The target is a conserved domain protein from Phascolarctobacterium.

Target sequence: MSNEAHEIKVIMDCLKALEKNTIGGLPEKIQGDITTHAFIAAGSSFIPVPGASAAANVANIWAMYARINSDIGITFSKNILKTVASGVVANLGGYVVLLGAGELLKFIPVFGSFVGAAIESGIAYAITIVSAYVYIKAITLMARKRIDFNNEEKLQHEVDEILRNDKEEIKAMLKEAKNSYKPQK

Starting binder sequence: DNKFLLKIANLLNIAIEKVYEYGMDKKEAKVFMKLVKELAKMINKLHPNKELKDLIDELEEDIKDDDVSVDESFDLMKDTFKLMKKILLSN

Backbone model:
């Protein structure tokens, strides 16, 4: 099977899976890479370096995007991946703050330092899961619109459109991903 | 718990290796060195080790030194991970 046929098949499988608003239907290799980076983000949240932890999470996420690109068989420049990851993390962080004021933190039981650390790691886990969803959805929309993947400005545009237009969907996914996270299991 | 700290160390090491593979820059190297340093300090508090203390001091110095290369930063972090894993598995 040619590289182009493989890329198309993987992208179509991703598009089909994302209709269910979850990463659970994505190709197994892509799912595995997403969950690995989500656990990295969660694990890193236990290291108390507030400014460095946020910057490290952005780096973890653009490396995840590079890995996803390799799994699909596409390439984007490092600079666009860093820019997209930074923007996605910033936007998702904003949604977590809004949800935390009303839903995520107010209704979550707190039990000493373990619960506090588990809340922080669960948020990092959720941001990583949803950032992968946003990225993959942007790629599938580019493919559906027949936009050449060499057009890197369109990648950022599609990501921004998803973040702006799918707000309620993204908030729901953040809650679900946070609630499904099981620390140290 | 040694098992928990070992898991964190392994996960952070994977992140560092992947970012290095895909093109770590100096700013990212400084960020990762800060995380490795703080993890090493947590482990050294639990299991004091002179060699680890020396690596923590080197990390602190190199974080402040703008002339340290990404390759040098990566090598220091790799050496620190090797020792941290040794300490956690031995105790």
């Amino acid at each position: 099977m040619s590289n182009e046929a493989h890329e198309i098949k993987v992208i179509m499988d991703c598009l089909k899976a994302l209709e269910k608003n979850t990463i659970g239907g994505l190709p197994e290799k892509i799912q595995g890479d997403i969950t690995t980076h989500a656990f990295i983000a969660a694990g890193s949240s236990f290291i108390p370096v507030p400014g460095a932890s946020a910057a490290a999470n952005v780096a973890n996420i653009w490396a995840m995007y590079a890995r996803i690109n390799s799994d699909i068989g596409i390439t984007f420049s490092k600079n666009i991946l860093k820019t997209v990851a930074s923007g996605v993390v910033a936007n998702l962080g904003g949604y977590v703050v809004l949800l935390g004021a009303g839903e995520l933190l107010k209704f979550i039981p707190v039990f000493g330092s373990f619960v506090g650390a588990a809340i922080e790691s669960g948020i990092a886990y959720a941001i990583t899961i949803v950032s992968a969803y946003v990225y993959i959805k942007a790629i599938t929309l580019m493919a559906r619109k027949r936009i050449d993947f060499n057009n890197e400005e369109k990648l950022q545009h599609e990501v921004d459109e998803i973040l702006r237009n799918d707000k309620e969907e993204i908030k729901a996914m953040l809650k679900e991903a946070k609630n499904s996270y099981k620390p140290q299991k | 718990d040694n098992k928990f700290l070992l898991k964190i160390a392994n996960l952070l090491n994977i992140a560092i290796e992947k970012v290095y593979e895909y093109g770590m820059d100096k700013k990212e190297a400084k960020v990762f060195m800060k995380l490795v340093k703080e993890l090493a300090k947590m482990i050294n508090k639990l299991h004091p080790n002179k060699e680890l203390k020396d690596l923590i001091d080197e990390l602190e110095e190199d974080i402040k030194d703008d002339d340290v290369s990404v390759d040098e930063s990566f090598d220091l972090m790799k050496d620190t991970f090797k020792l941290m894993k040794k300490i956690l598995l031995s105790n």

All structures and outcomes described here are computed predictions, and none has been measured in an experiment.

Round 1 mutates binder tyrosine 22 to tryptophan and leucine 39 to glutamate. This variant is predicted to engage the target far less tightly than the starting design, which serves as the reference. Binder Tyr22 originally rests against target Trp62, Ala63 and Ala66, and binder Leu39 grazes target Ile47. The variant cannot be placed reliably, so crowding by the larger ring and an unfavorable charge near a hydrophobic surface are only possibilities.

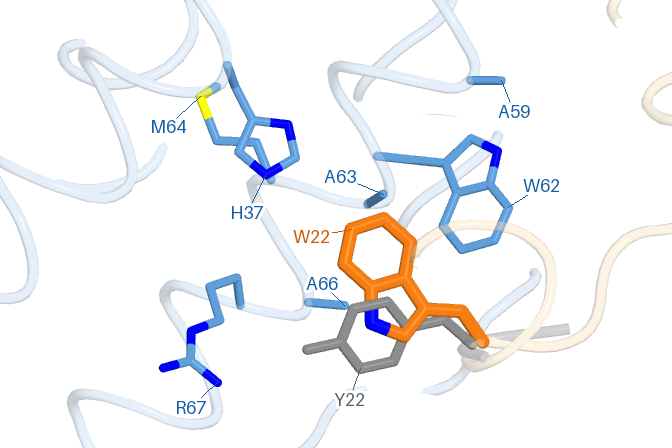
Binder tyrosine 22 to tryptophan, overlaid on the earlier pose, with the old side chain gray, the new one orange, and target residues including Trp62, Ala63 and Ala66 blue. Only one of the repeated predictions is pictured each time, with dashes for its possible hydrogen bonds; the text counts only contacts that most of the models share.

Round 2 changes binder leucine 11 to methionine and glutamate 28 to glutamine. In silico, this looks like a large downgrade. In the reference, binder Leu11 sits against target Phe39 and Ile40, while binder Glu28 hydrogen-bonds to target Trp62 and forms a salt bridge with target Lys82. Neutral glutamine cannot keep that bridge, although no dependable model of the complex shows which mutation matters.

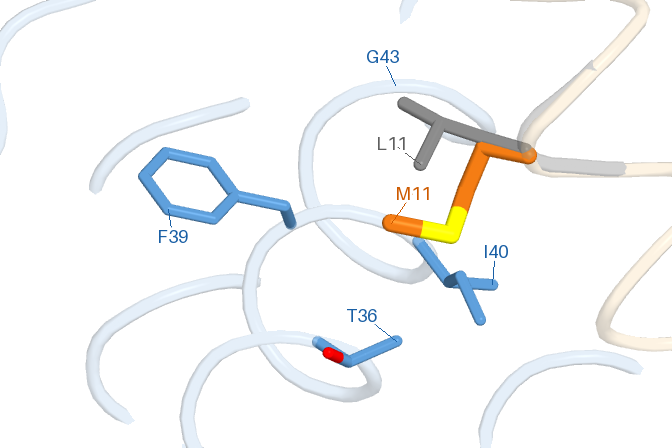
Binder leucine 11 to methionine, overlaid on the earlier pose beside target Phe39 and Ile40.

In round 3, after binder tyrosine 22 to leucine and leucine 35 to alanine, the modelled interface is plausibly as stable as before. The binder, however, lies differently. Its residue 22 leaves the target Trp62 patch for target Asn91, Tyr95 and Leu163, and its residue 35 trades target Ile47 and Val49 for marginal contacts elsewhere. The tie therefore says little about the original site, and neither mutation is kept.

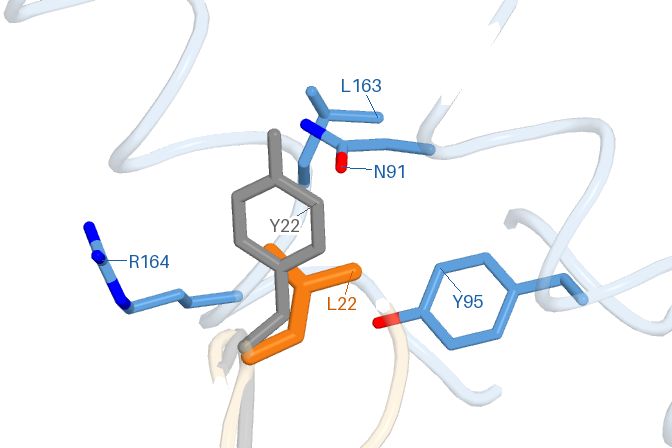
Binder tyrosine 22 to leucine near target Asn91, Tyr95 and Leu163, with the old binder overlaid on the new pose.

When round 4 introduces binder asparagine 2 to aspartate and alanine 15 to leucine, we see much tighter predicted binding. In the binder's first helix, Ala15 reaches only target Ile40, whereas Leu15 also reaches target Asn60, plausibly filling space that a methyl group leaves empty. Binder Val19 and Glu28 lose contact with target Ala59, and binder residue 2 has no persistent target contact in either form. Both mutations enter the reference.

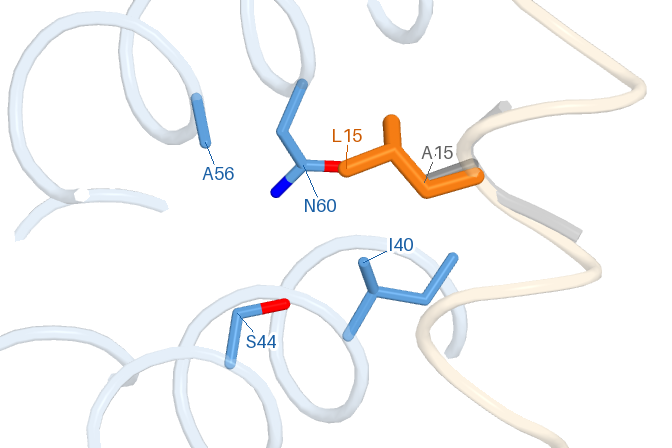
Binder alanine 15 to leucine, with target Ile40, Ser44, Ala56 and Asn60.

The round 5 binder, bearing leucine 15 to alanine and aspartate 62 to tyrosine, is predicted to hold the target far less tightly than the reference does. The contact with target Asn60 disappears and those with target Ala59 return, while binder residue 62, in the third helix, stays off the interface. Because binder Asp2 is still present, Leu15 is the likelier source of the preceding gain, though it is never changed alone.

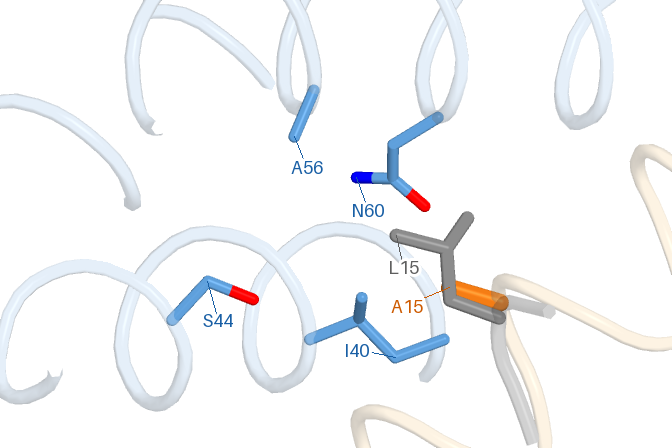
Binder leucine 15 to alanine, with target Ile40 and Asn60.

Round 6 checks binder lysine 18 to alanine and lysine 50 to glutamate, and computationally this looks like an upgrade. Binder residue 18 exchanges a glancing contact with target His37 for one with target Ala63, and binder residue 50, in the third helix, has no lasting contact before or after. These contacts do not explain the gain. Both mutations join the reference.

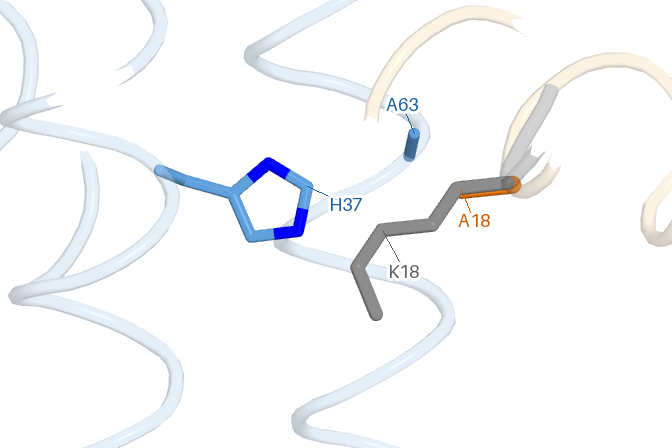
Binder lysine 18 to alanine, with target His37 and Ala63.

After binder aspartate 25 to threonine and glutamate 28 to aspartate in round 7, the modelled interface is plausibly less stable. Binder residue 25, in the loop between the first two helices, loses its salt bridge to target Lys82. Binder Asp28 still pairs with that lysine but gives up target Trp62 and Lys78, suggesting that reach matters here as well as charge. A new contact between binder Lys34 and target Ala52 does not compensate.

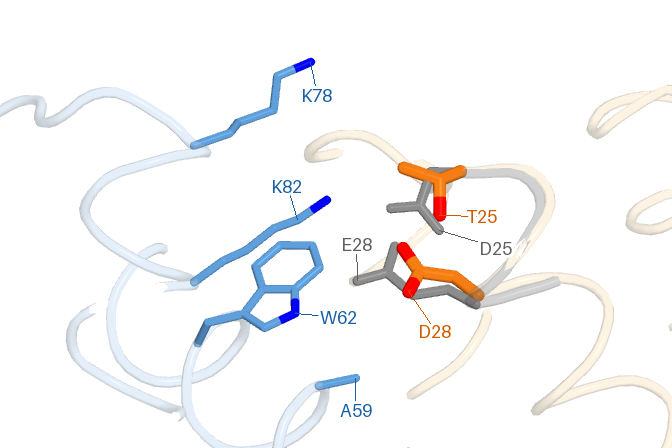
Binder glutamate 28 to aspartate and aspartate 25 to threonine, with target Trp62, Lys78 and Lys82.

Introducing binder leucine 11 to lysine and methionine 42 to leucine in round 8 gives much looser predicted binding. Binder Lys11 still lies against target Phe39 and Ile40, but brings a charge to a hydrophobic patch, probably at a desolvation cost. Binder residue 42 loses only faint contacts with target Phe46 and Pro48.

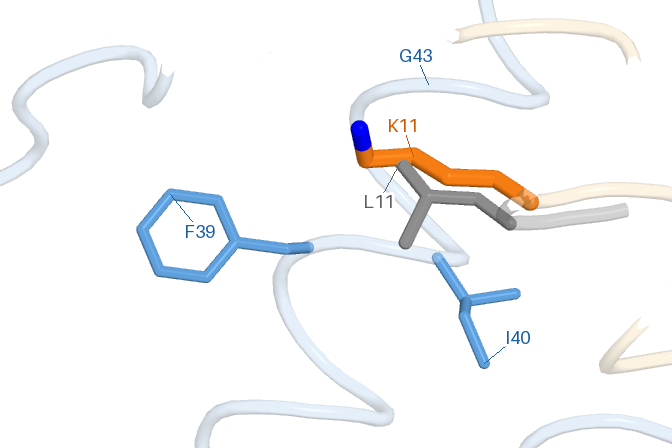
Binder leucine 11 to lysine, with target Phe39, Ile40 and Gly43.

In round 9, the binder with phenylalanine 4 to tyrosine and isoleucine 8 to valine is expected to engage less tightly than the reference. Binder Tyr4 keeps the contact with target Phe46, but binder Val8 retains only target Ile47, where isoleucine spans both. The shorter side chain or the added hydroxyl may be responsible, despite new contacts elsewhere with target Arg67 and Ala52.

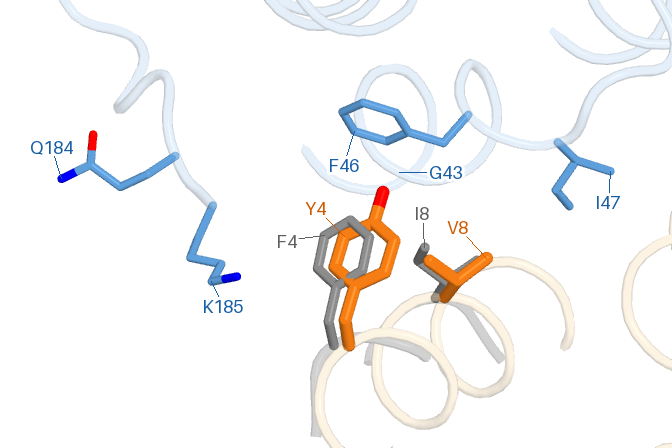
Binder isoleucine 8 to valine and phenylalanine 4 to tyrosine, with target Phe46 and Ile47.

Round 10 tests binder leucine 15 to phenylalanine and valine 19 to lysine, which in silico looks like a severe downgrade. In the reference, binder Leu15 meets target Ile40 and Asn60, and binder Val19 meets target Ala59 and Trp62. No trustworthy arrangement emerges for the variant. A rigid ring may overfill the first site, and a charge may suit the nonpolar second site poorly.

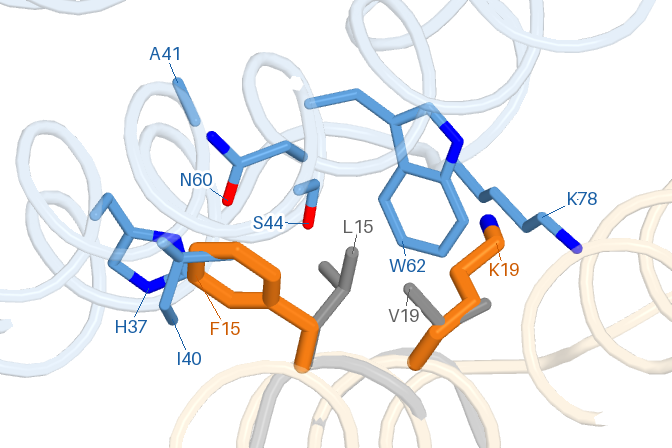
Binder leucine 15 to phenylalanine and valine 19 to lysine, overlaid on the earlier pose near target Ile40, Asn60 and Trp62.

With binder valine 19 to tyrosine and aspartate 25 to asparagine in round 11, the computed interface is plausibly much less stable. Again the binder's placement is uncertain. Tyrosine may be too bulky for the space valine occupies beside target Ala59 and Trp62, and asparagine lacks the charge that pairs with target Lys82.

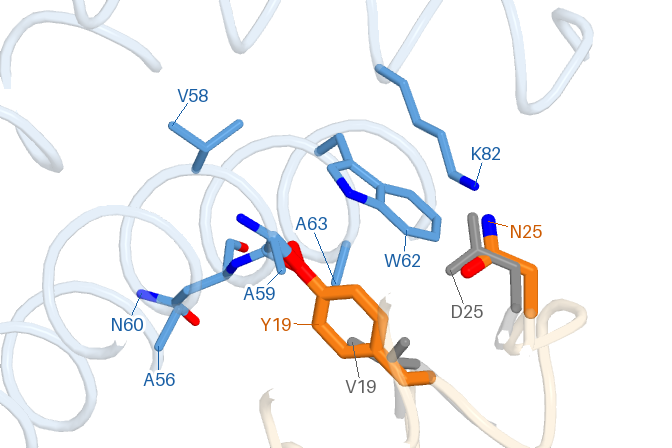
Binder valine 19 to tyrosine and aspartate 25 to asparagine, with target Ala59, Trp62 and Lys82.

If we introduce binder tyrosine 22 to methionine and aspartate 25 to glutamate, as in round 12, we see much looser modelled binding. Binder Met22 keeps target Trp62 and Ala66 and adds target Ala63, and binder Glu25 keeps the bridge to target Lys82. However, the unchanged binder Glu28 loses its hydrogen bond and packing with target Trp62, so the harm may be indirect.

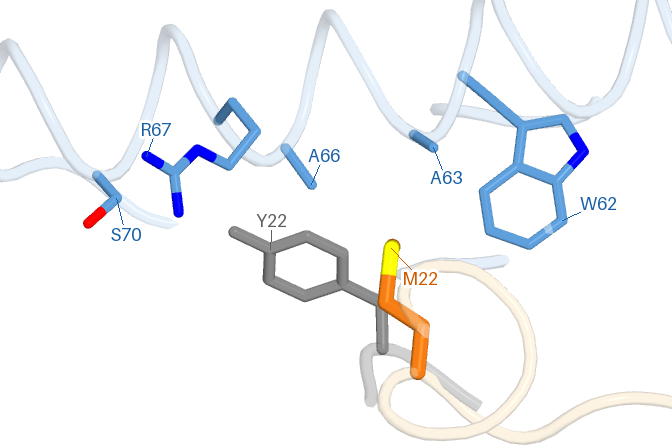
Binder tyrosine 22 to methionine, with target Trp62, Ala63 and Ala66.

The round 13 binder, bearing phenylalanine 4 to proline and tyrosine 22 to phenylalanine, is predicted to engage about as tightly as the reference. Binder Pro4 lets go of target Phe46. Binder Phe22 retains target Trp62 and Ala66 and adds target Arg67, which also forms a salt bridge with binder Glu21. The tyrosine hydroxyl appears dispensable, although gains and losses could be cancelling. The reference is unchanged.

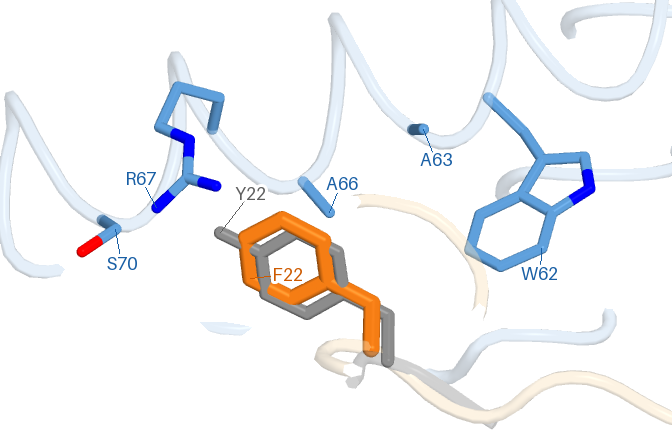
Binder tyrosine 22 to phenylalanine, with target Trp62, Ala66 and Arg67.

Round 14 examines binder phenylalanine 4 to leucine and phenylalanine 32 to isoleucine, and the computed result looks about even. Binder residue 4 again releases target Phe46, and binder residue 32 loses its light touch on target Ala59, while contacts with target Thr36 and Arg67 appear elsewhere. Neither ring seems essential, but the mutations are not retained.

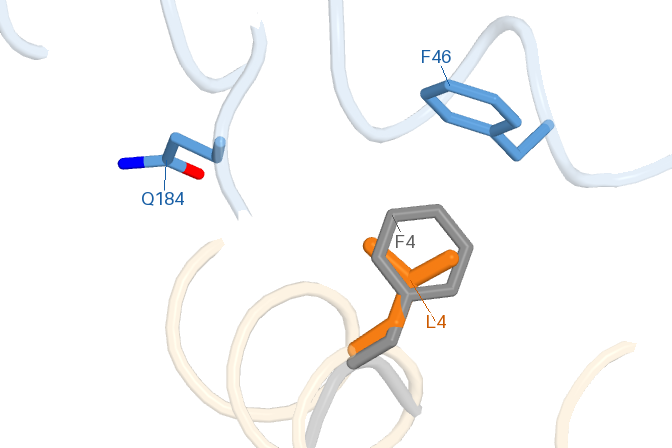
Binder phenylalanine 4 to leucine, with target Phe46 and Gln184.

Following binder leucine 11 to valine and lysine 34 to methionine in round 15, the predicted interface is plausibly far less stable. Binder Val11 contacts target Ile40 and Gly43 but no longer reaches target Phe39, while binder residue 34 remains peripheral. Added contacts elsewhere do not rescue the design. Together with the methionine and lysine variants, this suggests that position 11 favors leucine's shape as well as its hydrophobicity.

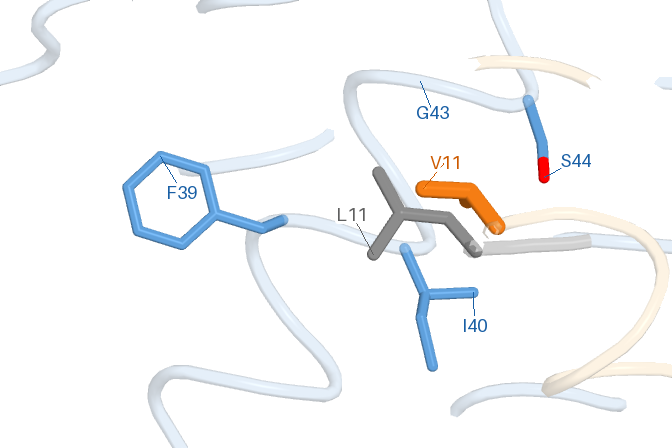
Binder leucine 11 to valine, with target Phe39, Ile40 and Gly43.

Round 16 introduces binder glutamate 28 to valine and lysine 34 to leucine, and predicted binding becomes much looser. Binder Val28 merely brushes target Ala59, forfeiting the hydrogen bond to target Trp62 and the bridges to target Lys78 and Lys82. The backbone of binder Gly23 also loses its hydrogen bond to target Lys78. Closer contact between binder Leu34 and target Val49 apparently cannot replace this polar network.

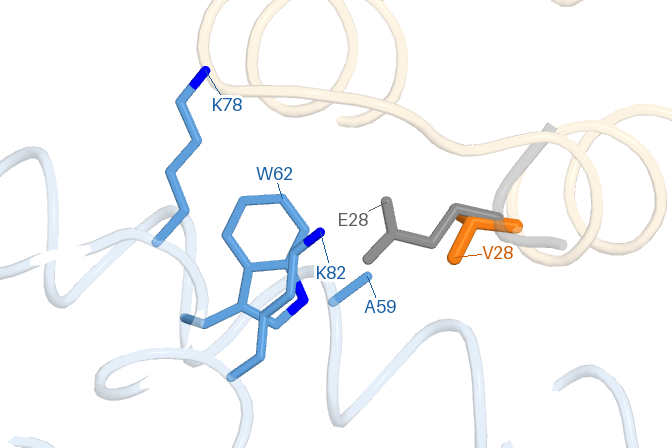
Binder glutamate 28 to valine, with target Ala59, Trp62, Lys78 and Lys82.

In round 17, the binder carrying phenylalanine 4 to tyrosine and glutamate 28 to leucine is modelled to engage less tightly than the reference. Binder Tyr4 stays on target Phe46, and binder Leu28 settles against target Ala59 without glutamate's polar bonds. Binder Gly23 and Asp25 lose their target lysine partners too. New contacts, including a backbone hydrogen bond from binder Tyr22 to target Lys78, may soften the loss.

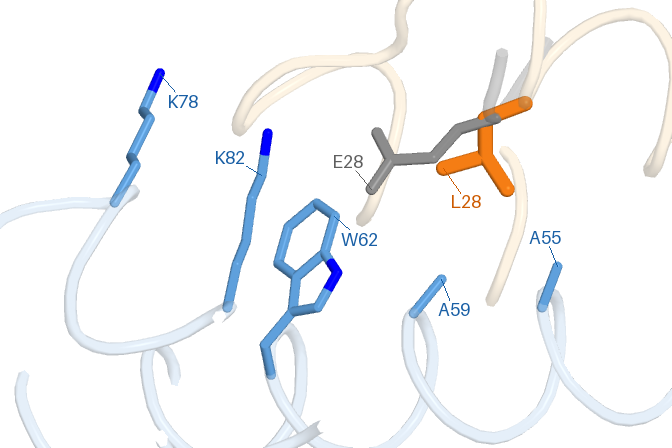
Binder glutamate 28 to leucine, with target Ala59, Trp62, Lys78 and Lys82.

Round 18 checks binder glutamate 28 to methionine and valine 31 to methionine, and in silico it looks like a large downgrade. Binder Met31 covers target Ala52, Ala55 and Ala56, as valine does. Binder Met28 touches target Trp62 and Lys82 but cannot form salt bridges, and binder Gly23 again loses target Lys78. The missing carboxylate is the likelier cause, since every variant lacking binder Glu28 fares worse, although each carries a second mutation.

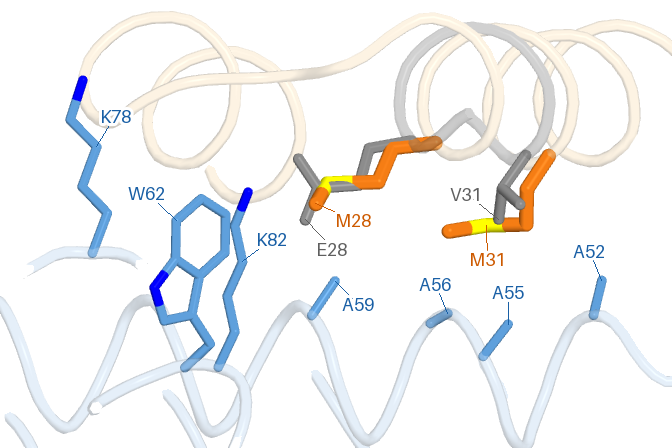
Binder valine 31 to methionine and glutamate 28 to methionine, with target Ala52, Ala55, Ala56, Trp62 and Lys82.

The best design overall is the round 6 reference, which is predicted to bind far better than the start. It carries asparagine 2 to aspartate, alanine 15 to leucine, lysine 18 to alanine and lysine 50 to glutamate.

Final binder sequence: DDKFLLKIANLLNILIEAVYEYGMDKKEAKVFMKLVKELAKMINKLHPNEELKDLIDELEEDIKDDDVSVDESFDLMKDTFKLMKKILLSN

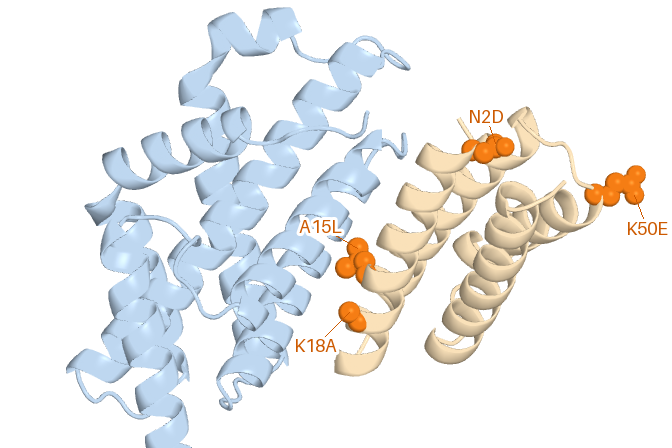
The final complex, with the target pale blue, the binder pale orange, and side chains that differ from the start as orange spheres.

As far as paired mutations can show, the predictions favor well-fitted aliphatic side chains along the binder's first helix: Ile8 against target Phe46 and Ile47, Leu11 against target Phe39 and Ile40, Leu15 against target Ile40 and Asn60, and Val19 against target Ala59 and Trp62. Tyrosine or phenylalanine suits binder position 22, while position 4 can give up its ring. On the second helix, binder Val31 covers a patch of target alanines, and binder Leu35 covers target Ile47 and Val49.

The predictions also favor a polar anchor, in which binder Asp25, Glu28 and the Gly23 backbone together engage target Trp62, Lys78 and Lys82. They disfavor shrinking binder positions 8, 11 or 15, placing lysine at 11 or 19, adding aromatic bulk at 15, 19 or 22, and altering the charge or length of the acidic side chains at 25 and 28.